# Designing an antibody against the HMA domain of HMA4

Our target is the HMA domain of HMA4, a putative cadmium/zinc-transporting ATPase from Arabidopsis thaliana. The site we are looking at is mostly helical, with neighbouring loops, and it mixes hydrophobic side chains with polar and charged ones.

Here is the target: QKSYFDVLGICCTSEVPIIENILKSLDGVKEYSVIVPSRTVIVVHDSLLISPFQIAKALNEARLEAN

And here is the starting binder, an antibody Fv: VH: QVQLVQSGAEVKKPGASVKVSCKASGYNVTVHKMHWVRQAPGQGLEWMGYIFFYRGSAKYNEKFKGKATMTSDTSASTAYMELSSLRSDDTAVYYCARLGFSGGVSRWYWGQGTTVTVSS VL: DIVMTQSPSTLSASVGDRVTITCKASQSIDISLAWYQQKPGKAPKLLISDASSLQSGVPSRFSGSGSGTEFTLTISSLQPDDFATYFCQQDYGSSLTFGQGTKLEIK

Binder residues carry the label HC or LC, for heavy or light chain, and are numbered sequentially along each chain. Unlabelled residues belong to the target. Every structure and binding change here is a computational prediction, not an experimental observation.

At the outset, the heavy-chain loops cover target residues around Ile18 and Glu61, while the light chain meets Phe53 and Lys57. Each round changes the best design so far, which we call the template, and is judged against it.

## Round 1: HC V31I

We begin with HC V31I, in CDR-H1, and predicted binding is weaker. The valine nestles against Ile18, Asn21 and Ile22. Isoleucine is only one carbon larger, yet the binder can no longer be placed reliably. Perhaps this spot has little room to spare.

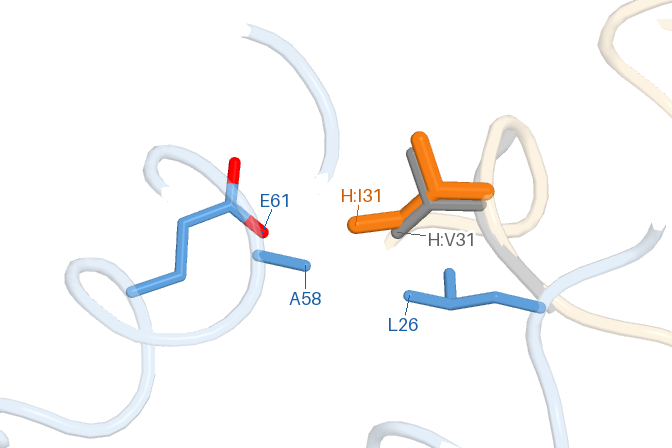
HC V31I near target Leu26, Ala58 and Glu61, with the old binder laid onto the new pose, the old side chain gray, the new one orange and target residues blue. Here and below, any dashes link polar atoms that lie close in one sampled model; the description keeps to bonds found in a majority of the models.

## Round 2: LC D50R

LC D50R, in CDR-L2, gives a predicted loss. The aspartate lies against Phe53 and forms a salt bridge with Lys57, whereas the arginine version has no trustworthy pose. A likely reason is that we have put a positive charge beside a lysine.

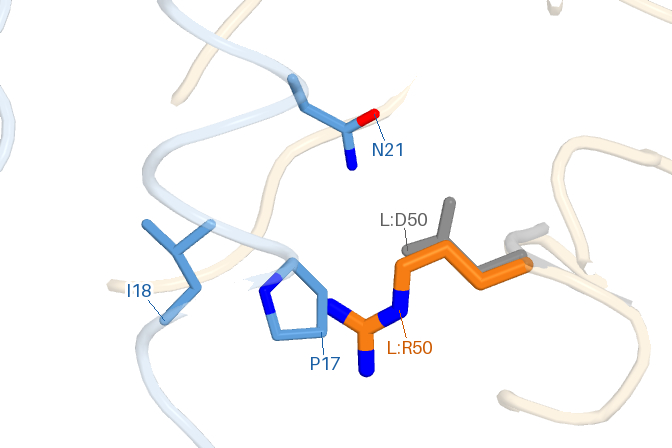
LC D50R, with the old binder overlaid on the new pose, near target Pro17, Ile18 and Asn21.

## Round 3: LC I31L

With LC I31L, in CDR-L1, predicted binding is essentially unchanged. Both isomers rest on Phe53, suggesting that the ring accepts either hydrophobic shape. Elsewhere, HC Lys33 gains a hydrogen bond to the Asn60 backbone, HC Tyr50 one to Arg63, and HC Arg55 a salt bridge to Glu15. These bring no clear benefit, and the template stays.

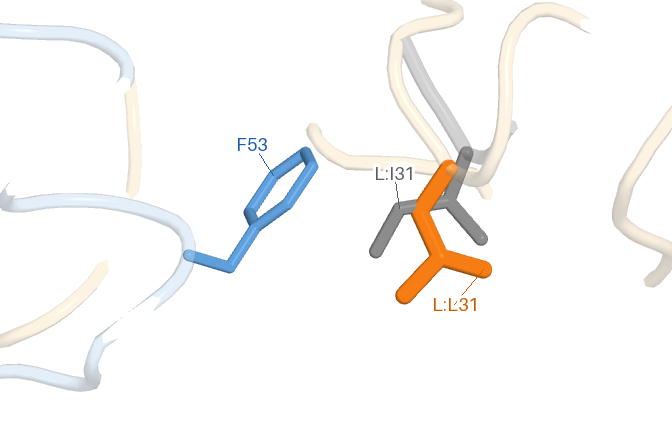
LC I31L beside target Phe53.

## Round 4: HC Y50Q

Next comes HC Y50Q, in CDR-H2, which leaves predicted binding about the same. Tyrosine and glutamine both only graze Arg63, so there may be little to lose here. HC Lys33 picks up contacts with Ala62, Arg63 and the Glu61 backbone, to no evident advantage. We keep the tyrosine.

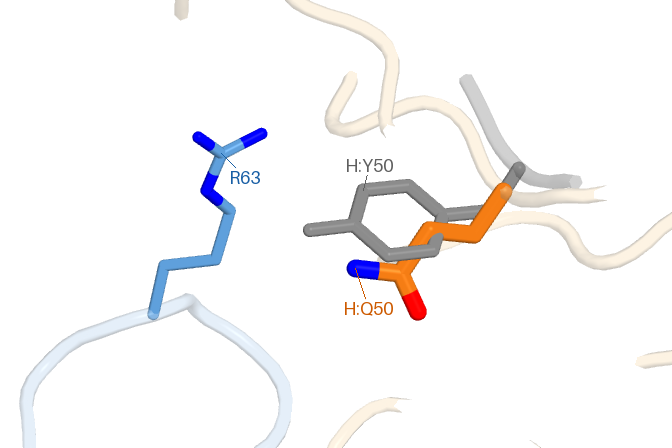
HC Y50Q beside target Arg63.

## Round 5: HC R55Y

HC R55Y, in the same loop, is predicted to strengthen binding slightly. Neither side chain has a lasting hold on the target, but nearby HC Phe52 now reaches Ile18. The effect may therefore be indirect, through the way the loop settles. This becomes our template.

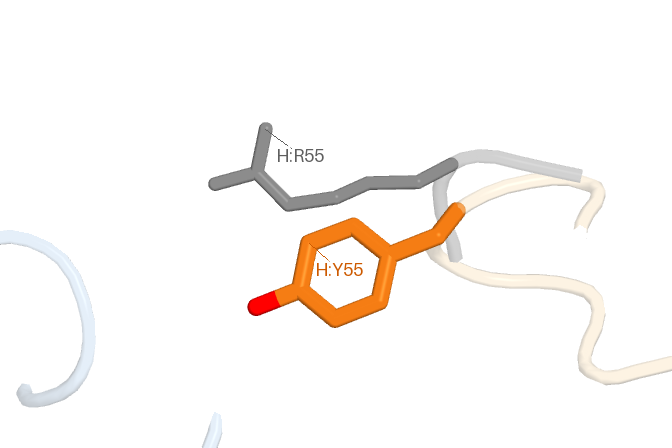
HC R55Y, with no target residue close enough to draw.

## Round 6: LC D50A

For LC D50A, the result is a large predicted loss. Alanine cannot make the aspartate's salt bridge to Lys57, and the modelled complex becomes uncertain. No positive charge is added this time, so the carboxylate itself seems to matter.

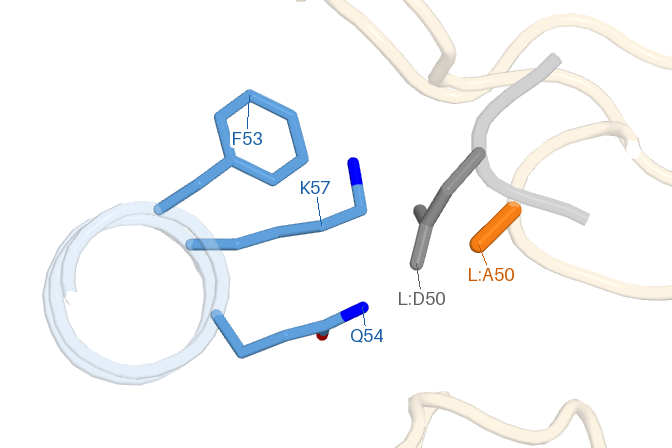
LC D50A with target Phe53, Gln54 and Lys57.

## Round 7: HC F52L

With HC F52L, in CDR-H2, predicted binding is reduced. The phenylalanine spans Ile18 and Ala62, while leucine keeps Ala62 and trades Ile18 for Arg63. Farther off, HC Phe101 loses touch with Gln54 and HC Gly104 loses its backbone hydrogen bond to Leu49, although LC Asp30 gains contact with Phe53. The ring may help seat the whole heavy chain.

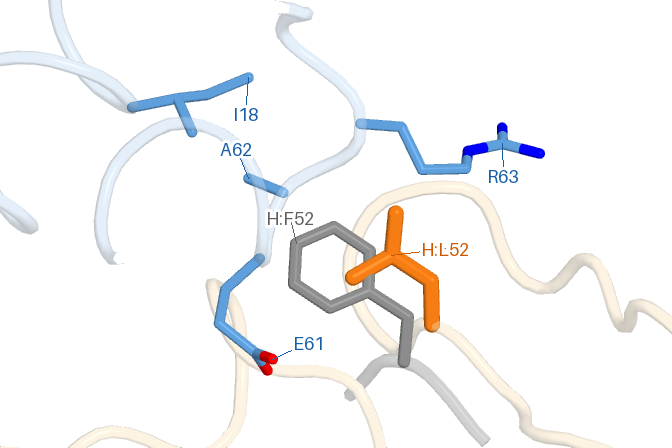
HC F52L among target Ile18, Glu61, Ala62 and Arg63.

## Round 8: HC F52I

The HC F52I variant is expected to be a much weaker binder. In place of a ring lying on Ile18 and Ala62, we get no dependable binding arrangement. Hydrophobicity alone is apparently insufficient: leucine and isoleucine both lack the ring's reach and flat face, and isoleucine's branching next to the backbone may fit even less well.

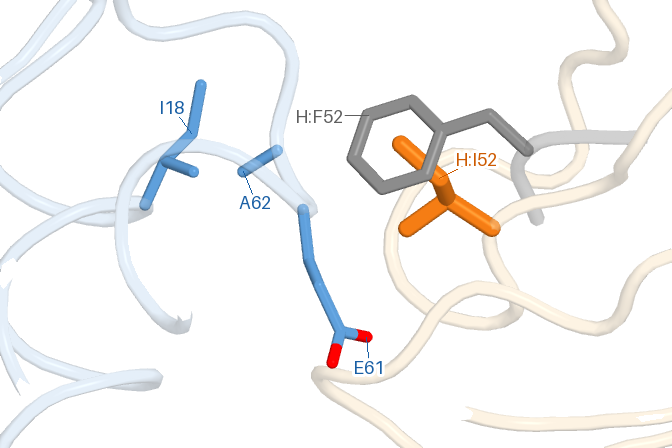
HC F52I with target Ile18, Glu61 and Ala62.

## Round 9: LC D50F

LC D50F is predicted to weaken binding greatly. You might imagine the new ring pairing with Phe53, but it replaces the salt bridge to Lys57, and no convincing pose emerges. Positive, small and aromatic replacements have all fared worse, which points to a need for the aspartate's charge or hydrogen bonding.

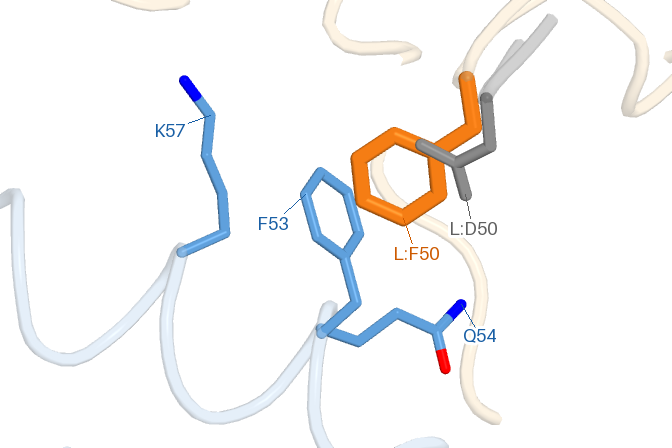
LC D50F near target Phe53, Gln54 and Lys57.

## Round 10: HC Y54F

HC Y54F, in CDR-H2, brings a slight predicted loss. Only a hydroxyl goes, and either ring leans on Ile18. However, HC Phe52 slips off Ile18, while LC Asp50 gains contact with Phe53 and LC Asp91 a backbone hydrogen bond with Lys57. A small shift in seating may explain the cost.

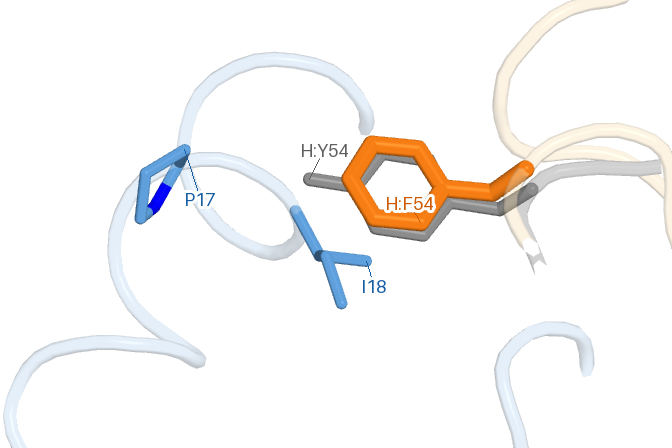
HC Y54F beside target Pro17 and Ile18.

## Round 11: HC L99T

We move to CDR-H3 with HC L99T, and predicted binding is weaker. The leucine lies against Lys57 and Glu61, both of which have hydrocarbon stems beneath their charged tips. With threonine, the binder's placement is in doubt. Plausibly, the shorter and more polar side chain cannot cover those stems.

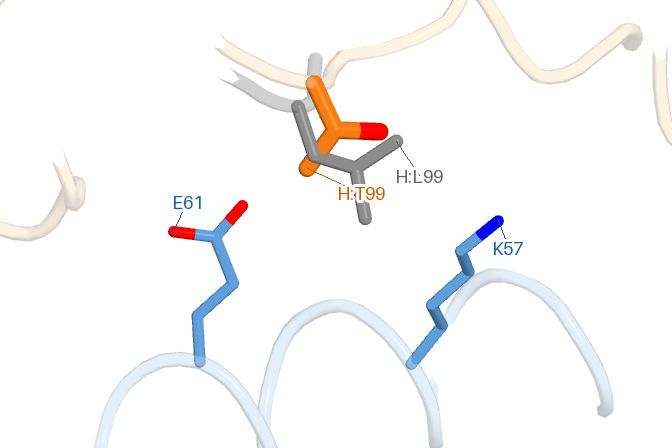
HC L99T with target Lys57 and Glu61.

## Round 12: LC I31G

LC I31G reduces predicted binding. Glycine has no side chain to take over the isoleucine's contact with Phe53. HC Phe52 also leaves Ile18, and HC Gly104 drops its hydrogen bond to Gln54. New contacts, from HC Lys33 to Arg63, HC Tyr54 to the Ser14 backbone and HC Tyr55 to Glu15, do not compensate. Since leucine is tolerated here, hydrophobic cover for Phe53 seems to be what counts.

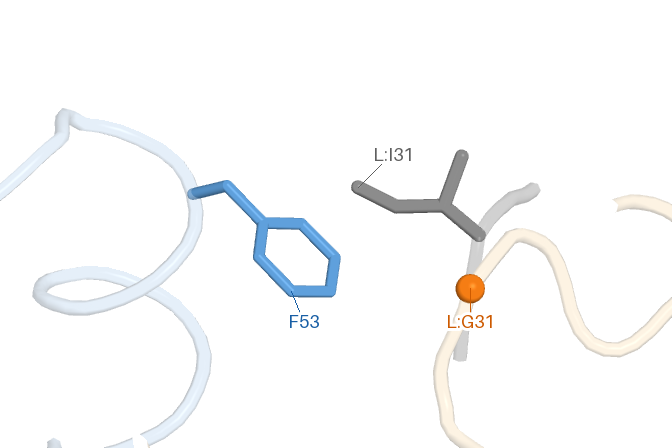
LC I31G beside target Phe53.

## Round 13: HC K33A

For HC K33A, in CDR-H1, the result is a large predicted gain. The lysine touches Glu61 but, despite the opposite charges, forms no salt bridge with it. Alanine keeps the contact and adds a hydrogen bond from its backbone to Glu61, and HC Phe52 now meets that glutamate too. Removing the long side chain probably lets Glu61 come closer to the loop. We carry this change forward.

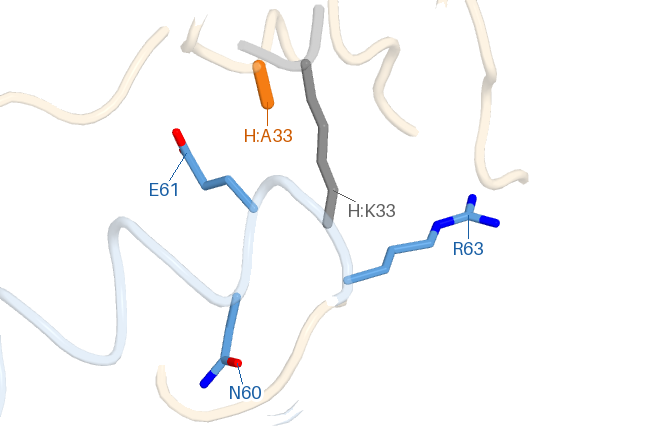
HC K33A with target Asn60, Glu61 and Arg63.

## Round 14: LC S95P

After LC S95P, in CDR-L3, predicted binding is about level. Neither residue engages the target consistently. Elsewhere, HC His35 and HC Tyr50 gain contacts with Glu61, and HC Phe52 with Ile22, while LC Asp50 loses a hydrogen bond to Gln54. These shifts may offset one another, and the template stands.

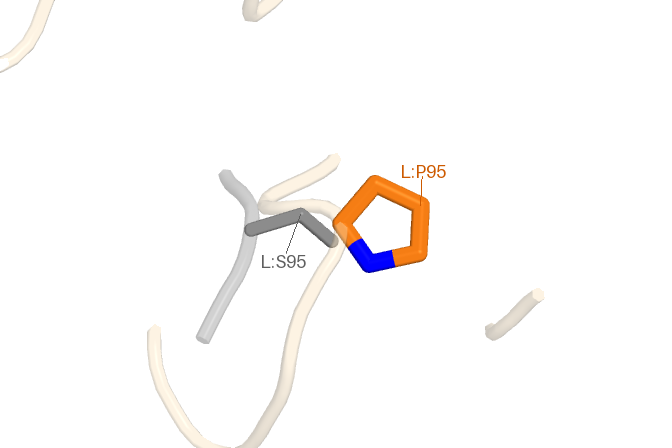
LC S95P, with no target residue within drawing range.

## Round 15: LC D30M

LC D30M, in CDR-L1, leaves predicted binding practically unchanged. The aspartate touches Phe53, while methionine, though more hydrophobic, finds no stable partner. That contact appears dispensable, but with nothing gained we keep the aspartate.

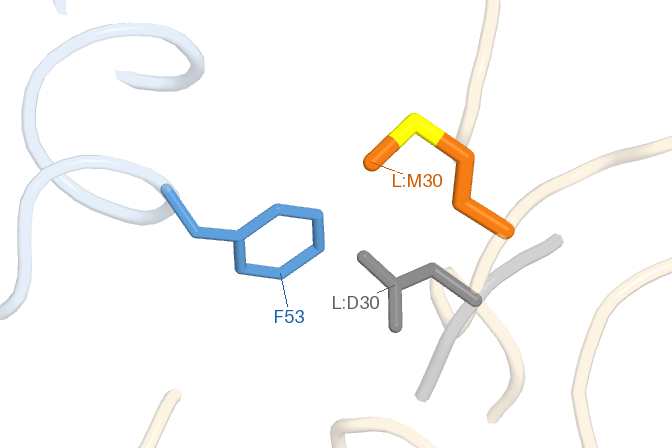
LC D30M near target Phe53.

## Round 16: LC A51G + Q55L

Together, LC A51G + Q55L give a slight predicted gain and join the template. Both positions lie in CDR-L2, and neither makes sustained contact with the target before or after. The contacts do not explain this result, and we cannot credit either change alone.

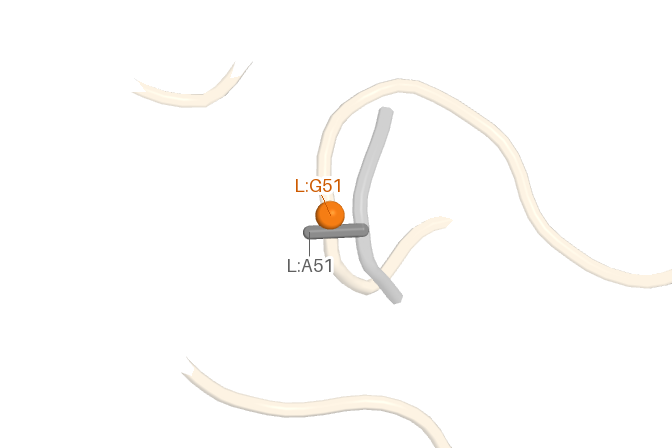
LC A51G, with no target residue near enough to show.

## Round 17: LC L33F

With LC L33F, in CDR-L1, predicted binding hardly moves. Neither side chain holds on to the target. Across the interface, HC Gly104 switches its backbone hydrogen bond from Leu49 to Leu48, HC Ala33 stops resting on Glu61, and HC Ser106 loses a hydrogen bond to Gln54. The rearrangement seems tolerated, but we do not adopt the change.

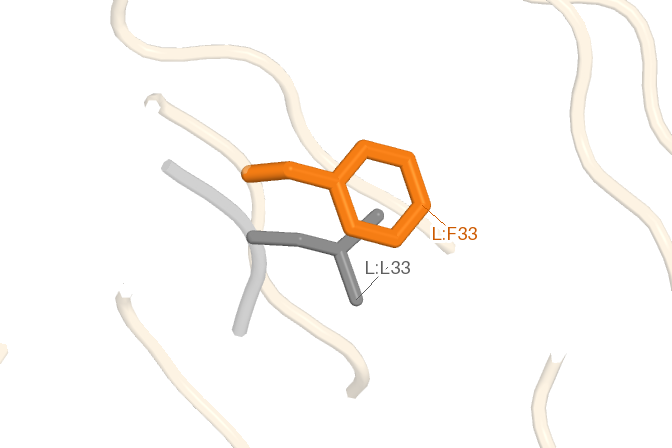
LC L33F, with no target residue close enough to appear.

## The resulting design

The best design overall carries HC K33A + R55Y and LC A51G + Q55L. It is expected to be a much stronger binder than the start, although confidence in its modelled interface is only moderate.

Here is its sequence: VH: QVQLVQSGAEVKKPGASVKVSCKASGYNVTVHAMHWVRQAPGQGLEWMGYIFFYYGSAKYNEKFKGKATMTSDTSASTAYMELSSLRSDDTAVYYCARLGFSGGVSRWYWGQGTTVTVSS VL: DIVMTQSPSTLSASVGDRVTITCKASQSIDISLAWYQQKPGKAPKLLISDGSSLLSGVPSRFSGSGSGTEFTLTISSLQPDDFATYFCQQDYGSSLTFGQGTKLEIK

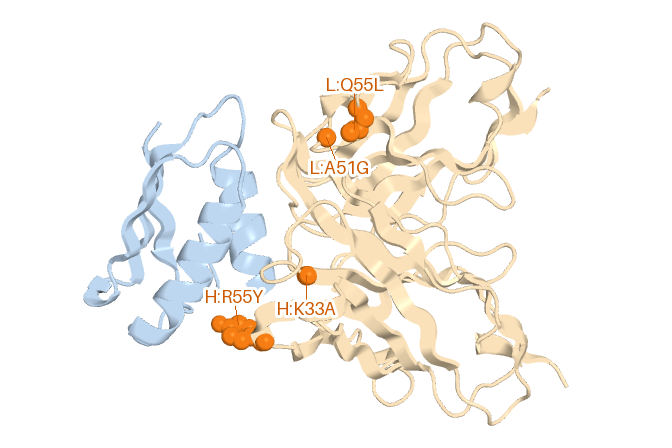
The whole final complex, with the target pale blue, the binder pale orange and side chains that differ from the start as orange spheres.

## What this target wants from a binder

On the heavy-chain side, the predictions favor closely fitted hydrophobic cover for Ile18 and its neighbours: valine at HC 31, phenylalanine at HC 52 and, more mildly, tyrosine at HC 54. Opposite Glu61, they favor a small residue at HC 33, where alanine gives the largest predicted gain, apparently by making the backbone accessible.

In CDR-H3, leucine at HC 99 is favored against Lys57. HC Phe101 sits among Leu26, Ile50, Gln54 and Ala58, and the HC Gly104 backbone hydrogen-bonds to Leu49 and Gln54, though no round tests these two positions.

On the light-chain side, the predictions favor an aliphatic side chain at LC 31 over Phe53, and aspartate at LC 50. That aspartate pairs with Lys57 in earlier templates and hydrogen-bonds to Gln54 in the final model, where LC Asp91 supplies the salt bridge to Lys57.

So the predictions argue against removing the LC 50 carboxylate, swapping the HC 52 ring for an aliphatic chain, enlarging HC 31, making HC 99 short and polar, or stripping away the LC 31 side chain. They also caution against choosing by charge alone: facing Glu61, a small side chain and a backbone hydrogen bond are predicted to serve far better than a lysine.